Target, a bacterial TetR family transcriptional regulator: MGRWEPGADSRLREAAMELFLDRGFEQTMVADIAERAGVTARTFFRHFTDKREVLFDGSPDLLERSLAALESAPATTSVLDAVALALDAVAGLIGGDREYSKQRQAVIMANPELQERELIKLAHMSGALAAGLRRRGAEASEAELAAEAGLAVYRVAYAQWVDAAEDGDLRDVIRESMARLRSLTAGATPDQPSTAPDSDTVGTGVLQGVERPS

Starting design, a 92-residue minibinder: SDPWEKFFGLENPELRELMRLTRDLLMADENDEPAGMKQFYEEMKAIREGVREVHARGGFNAEEQAAYDIFEENFRSIEVEYKRKKREWEAA

Modelled complex:
Amino acid sequence: MGRWEPGADSRLREAAMELFLDRGFEQTMVADIAERAGVTARTFFRHFTDKREVLFDGSPDLLERSLAALESAPATTSVLDAVALALDAVAGLIGGDREYSKQRQAVIMANPELQERELIKLAHMSGALAAGLRRRGAEASEAELAAEAGLAVYRVAYAQWVDAAEDGDLRDVIRESMARLRSLTAGATPDQPSTAPDSDTVGTGVLQGVERPS
Amino acid sequence: SDPWEKFFGLENPELRELMRLTRDLLMADENDEPAGMKQFYEEMKAIREGVREVHARGGFNAEEQAAYDIFEENFRSIEVEYKRKKREWEAA
């Protein structure tokens, strides 16, 4: 007798993911998910408002935790370093289950509607982080730019992490991605004198990494 | 925790009621009487028209837009189920 049996919530999440991967997201009905999980459709709706929520219902907690990390940073923390702390908190929340993240990514990437929803959630996170930076005293345009750059760093790192051949620490992948961004924007040359030809500024717009399936 | 509870505090009263009706219809028992279902469905459709007008003019904030999207997704399922039950009722 299992006092440790997974709750209906966990069984529903597992069933939904299996069906999304096997049959496709569009073709999977709530009734199918409920049946596979050994529960009723009513039980599904007690946990999720629709089948998409299975993939997105953690987003408010993720935002809250990342924002708290950013806002609690020492006052002397640079704008971009404060963003890095927020990203580290994100990694702490989602980095523990790479297999789930790979499965989730595969489902989202195969479905344009889900890709659009993912992008909207990321844009909301960027806006909230920028607001948090402004509350810390950052100049408005600088806060917006740093938040967008942070989301670009996150998106690249996350894709690399889920695609990697070996399991790895999402925190490390994010930190490496951020270091790469800093390197791209440094523009340093060993000799800096009036070398006008090397004025190319590497700018990475957050939206540049956004892909639409269509 | 109840995933629908976040909708019962929405500022827009029509959208708030629409989400409550949606929850009730999705949680309806298979044995619920078609006449009661008809009343809820018709009420939902009437409210939906006003809510769709707000949506069309961009009148929702992000929270309200998310709720509206969930409503519209579930509305298709409710409509299909209602029409199925209506056919069964009329055939009897």

The site is a mostly helical stretch of the target, roughly Met29 to Arg52, where an aromatic ring, Phe45, lies among the basic Arg42 and Arg46 and a loop carrying Thr49 and Asp50. None of these binders has been made or assayed, and every structure and binding effect is a prediction. Each mutant is compared with the parent sequence, meaning the best design up to that point.

## Positions 7 and 27

What do F7Y and M27L do together?

Computed binding holds level, and neither is kept. Binder Tyr7 rests against target Thr49 as phenylalanine does, while Leu27 keeps methionine's contact with target Arg46 and adds Phe45, to no evident benefit.

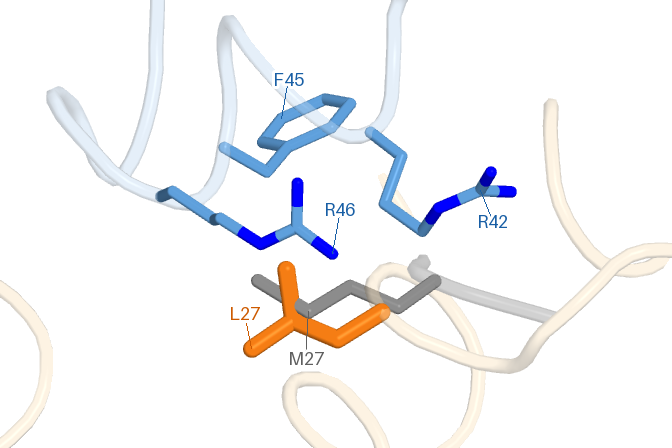
M27L is shown with the old side chain gray, the new one orange, and target Arg42, Phe45 and Arg46 blue. Here and below, any dashes link polar atoms that lie close in one sampled model; the description keeps to bonds found in a majority of the models.

## Position 2

How does a longer acid, D2E, fare?

It leaves computed binding about the same, so the parent sequence stands. Neither acid in this loop has a lasting target contact. Elsewhere, binder Met27 gains a backbone hydrogen bond to target Arg42, and binder Ile70 leaves target Thr49.

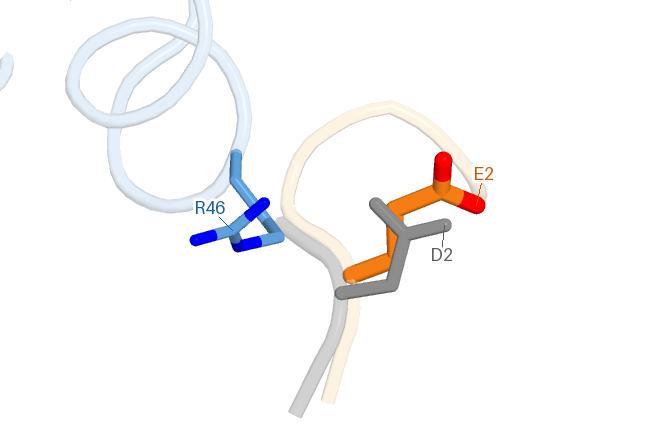
D2E is shown with target Arg46.

## Positions 3 and 27

What follows from P3I with M27F?

Computed binding goes down sharply, and the mutant cannot be placed reliably on the target. In the parent sequence, Pro3 nestles against target residues Arg46 through Thr49, and Met27 lies against target Arg46. Losing the rigid proline or the flexible methionine could be responsible.

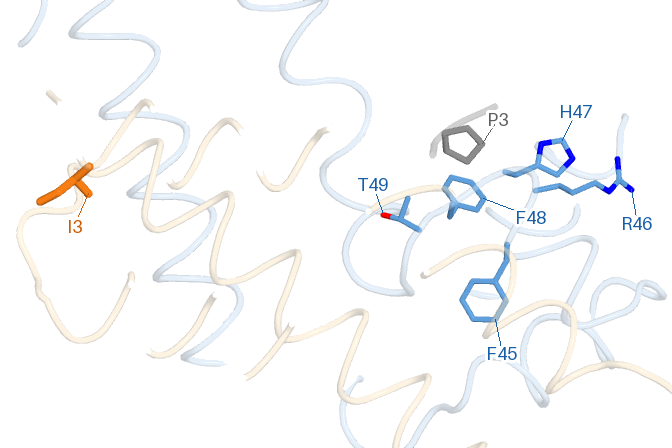
P3I is laid onto the parent pose beside target Phe45 through Thr49.

## Position 27

What happens with M27I alone?

Computed binding falls steeply, with no dependable bound structure. Isoleucine branches close to the backbone, unlike methionine or the tolerated leucine, and may fit poorly where binder helix 2 meets target Arg46.

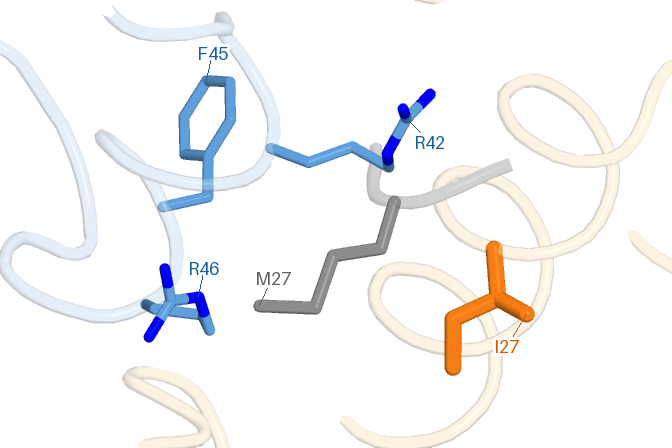
M27I is laid onto the parent pose near target Arg42, Phe45 and Arg46.

## Positions 4 and 70

Where do the polar substitutions W4T and I70N lead?

They send computed binding far down, leaving the binder's placement uncertain. Binder Trp4 and Ile70 both touch target Thr49 in the parent sequence, and Trp4 hydrogen-bonds to the backbone of target Phe45. Small polar side chains probably cannot supply that hydrophobic cover, though neither substitution is tested alone.

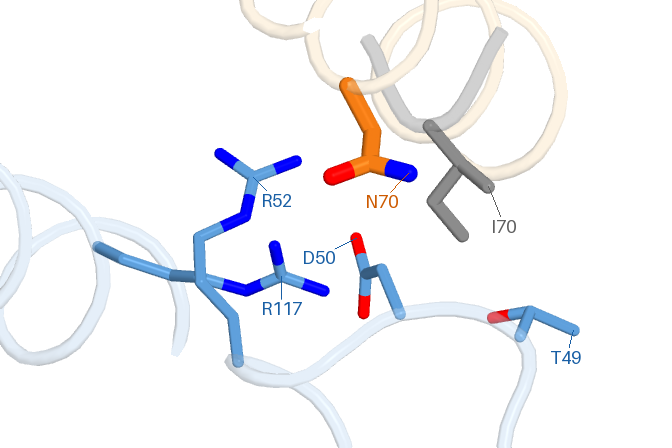
I70N is laid onto the parent pose with target Thr49, Asp50, Arg52 and Arg117.

## Position 7

What is the effect of F7L?

Computed binding goes up, and this mutant becomes the parent sequence. Leu7, in binder helix 1, only grazes target Thr49, which phenylalanine presses against. Binder Glu73 gains contact with target Asp50, while binder Lys6 loses its salt bridge to target Glu53. A side chain smaller than phenylalanine or tyrosine may let the binder settle better against the target loop.

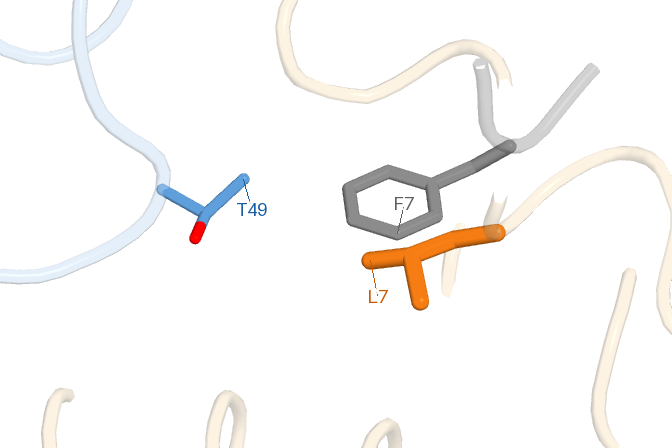
F7L is shown beside target Thr49.

## Position 76

How does the design respond to R76N?

Computed binding barely moves, and Arg76 stays. Asparagine gives up the helix 4 arginine's salt bridges to target Glu26 and Glu113, and the bridge from binder Asp29 to target Arg42 also disappears. These charge pairs may add little, perhaps because water competes for them.

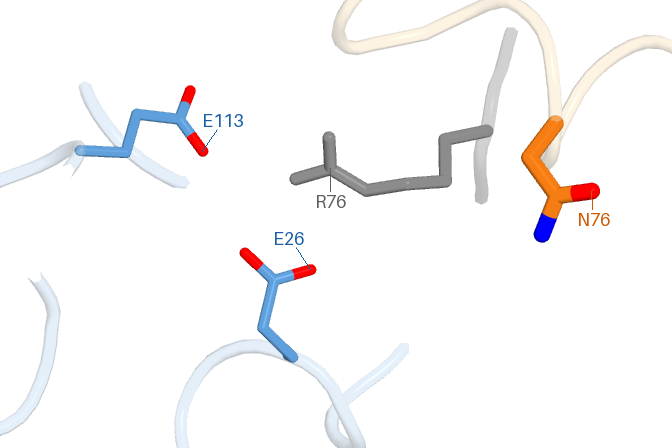
R76N is shown with target Glu26 and Glu113.

## Position 29

What comes of D29E?

Computed binding drops a long way, and no trustworthy pose emerges. Asp29, in a binder loop, forms a salt bridge with target Arg42. Glutamate keeps the charge, so the cause may be its extra length or an altered loop shape.

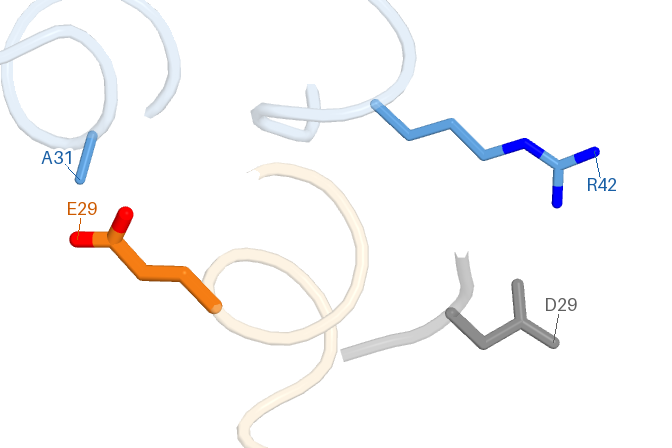
D29E is laid onto the parent pose near target Ala31 and Arg42.

## Positions 26 and 32

How do L26F and D32T work out?

The pair takes computed binding down heavily. Binder Phe26 meets target Phe45 as leucine does, and neither residue at binder position 32 holds a target contact. Binder Leu7 closes on target Thr49, but binder Asp29 loses its bridge to target Arg42. Binder Glu73 leaves target Asp50, and also escapes the like charge of target Glu113. The losses may outweigh the gains.

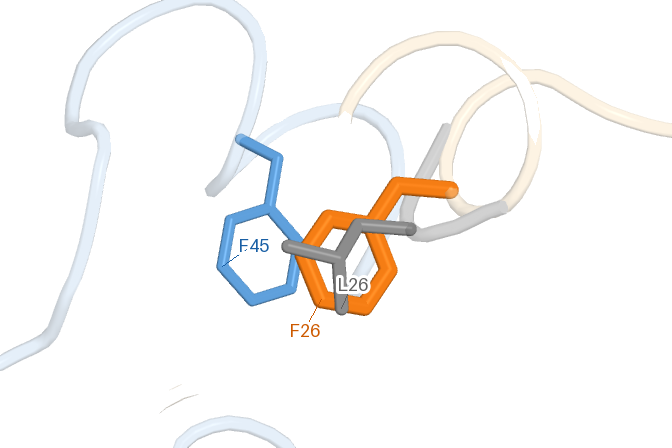
L26F is shown beside target Phe45.

## Positions 7 and 29

What if L7F accompanies D29E?

Computed binding goes down markedly. Binder Phe7 returns to target Thr49 and binder Glu29 bridges to target Arg42, but the pose shifts. Binder Ile70 and Ser77 pick up target Asp50 and Phe45 respectively, while binder Pro3 loses target Phe48 and binder Glu73 loses target Asp50 and Arg52. Keeping the salt bridge is apparently not enough.

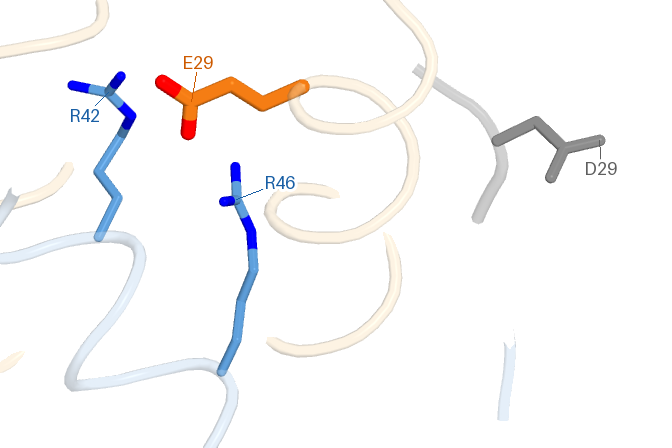
D29E is shown with target Arg42 and Arg46, the old binder laid onto the new pose.

## Positions 26 and 69

What do two new rings, L26F and D69F, bring?

They bring a large fall in computed binding. Binder Phe26 stays on target Phe45, and binder Phe69 makes a backbone hydrogen bond to target Arg52, which aspartate only brushes. Binder Glu73 loses target Asp50, but these small changes hardly explain so big a drop.

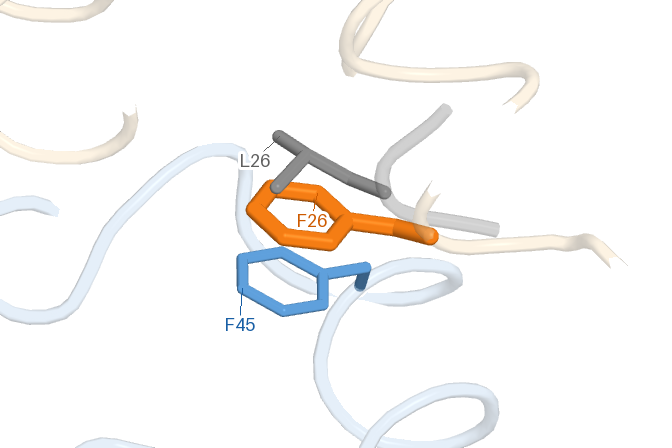
L26F is drawn with target Phe45.

## Position 27 again

How does M27W compare?

Computed binding is far lower, with no settled placement. Binder Met27 lies against target Arg46 and makes a backbone hydrogen bond to target Arg42. Tryptophan's broad, stiff ring probably cannot fit a space that accepts methionine or leucine.

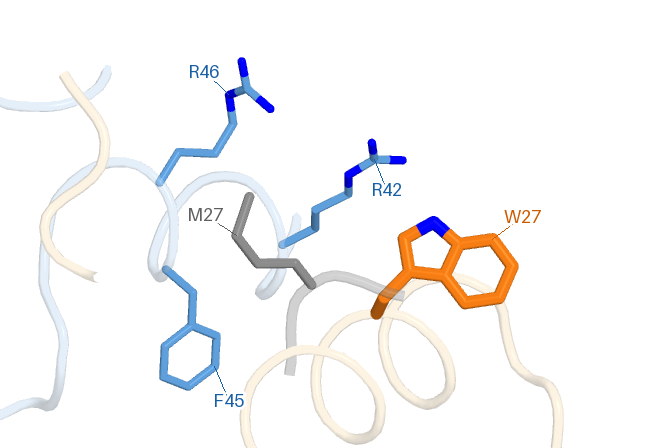
M27W is laid onto the parent pose near target Arg42, Phe45 and Arg46.

## Positions 7 and 29 again

What results from L7F with D29L?

Computed binding goes down by a wide margin. Binder Phe7 regains target Thr49, while binder Leu29 touches target Arg42 but cannot pair with its charge. The pose moves, bringing binder Trp4 onto target Phe45, binder Ile70 onto target Asp50 and binder Glu30 into a salt bridge with target Arg46. These gains seem not to offset the changes at Arg42 and at binder Glu73, which leaves target Asp50 and Arg52.

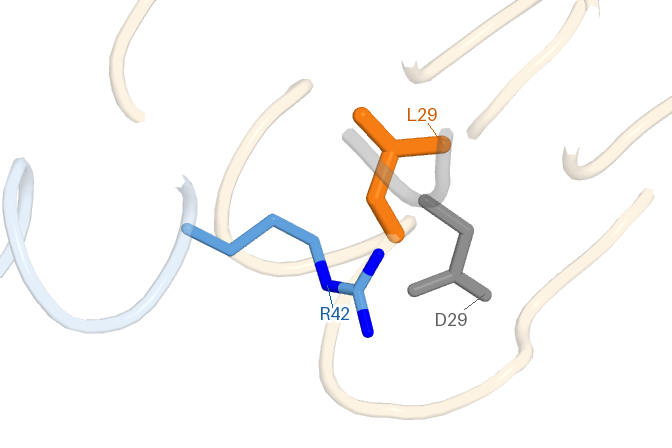
D29L is shown beside target Arg42.

## Positions 9 and 32

What about G9A with D32T?

Computed binding rises, and both substitutions enter the parent sequence. Neither position has a steady target contact before or after, so contacts do not explain the gain. Alanine may stabilize binder helix 1 better than glycine, but its share cannot be separated from threonine's.

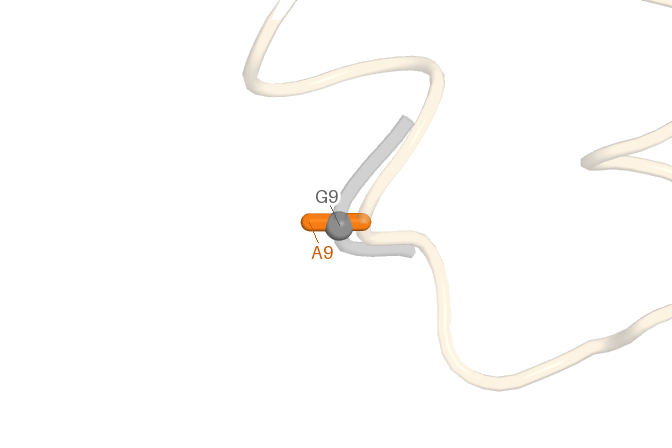
G9A is shown, with no target residue near enough to draw.

## Positions 26 and 28

What happens when L26F is paired with A28G?

Computed binding goes up, and both are kept. Binder Phe26 retains the contact with target Phe45 and adds a backbone hydrogen bond to target Arg46. Binder Gly28 makes backbone hydrogen bonds to target Arg42 and Arg46, where alanine has no stable contact.

The pose shifts: binder Leu25 and Asp29 gain backbone hydrogen bonds to target Arg42, and binder Glu30 hydrogen-bonds to target Thr40. Binder Pro3 leaves target Arg46, and binder Met27 leaves target Arg42. Glycine's flexibility may let the loop fit around the arginines and accommodate Phe26, which appears in two much poorer mutants, but no mutant isolates A28G.

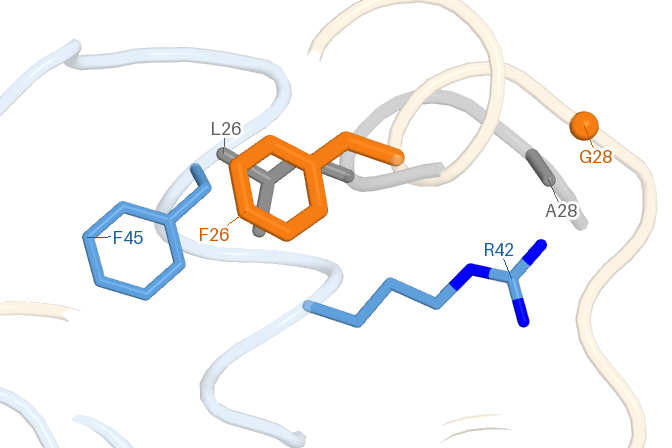
L26F and A28G are shown with target Arg42 and Phe45, the old binder laid onto the new pose.

## What the predictions favor

The best design overall: SDPWEKLFALENPELRELMRLTRDLFMGDENTEPAGMKQFYEEMKAIREGVREVHARGGFNAEEQAAYDIFEENFRSIEVEYKRKKREWEAA

It carries F7L, G9A, L26F, A28G and D32T, and its computed binding is far above that of the starting design.

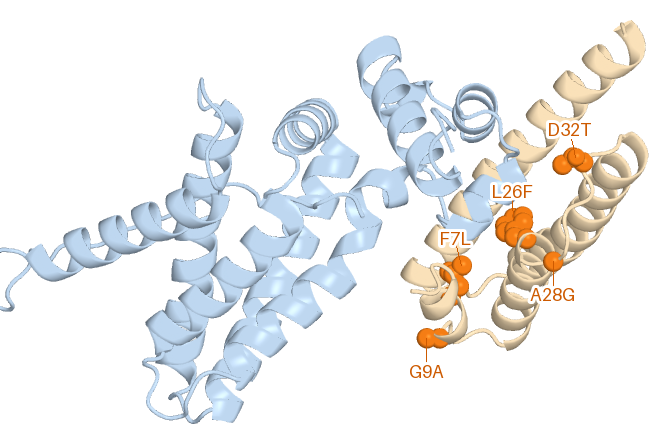
The final complex shows the target in pale blue and the binder in pale orange, with side chains that differ from the start as orange spheres.

The predictions favor hydrophobic cover for target Phe45, supplied by binder Phe26 and Ile78, and for the neighboring loop, where binder Trp4 and Ile70 meet target Thr49 and Asp50. Target Arg42 and Arg46 are held by backbone hydrogen bonds from binder positions 25, 26, 28 and 29, with binder Phe40 against the first arginine and Met27 against the second.

Binder helix 4 supplies much of the rest, mostly untested by substitution. Its Glu73 pairs with target Lys51 and Arg52, its Arg84 pairs with target Asp32 and Glu35, and its Asn74, Ser77 and Glu81 hydrogen-bond to the target backbone.

On the binder, the computed preferences are leucine over a ring at 7, methionine or leucine at 27, aspartate at 29, Ala9 together with Thr32, and Phe26 together with Gly28. The predictions weigh against isoleucine or a bulky ring at 27, glutamate at 29 and possibly leucine there, small polar residues at both 4 and 70, and Phe26 in the tested combinations that retain Ala28.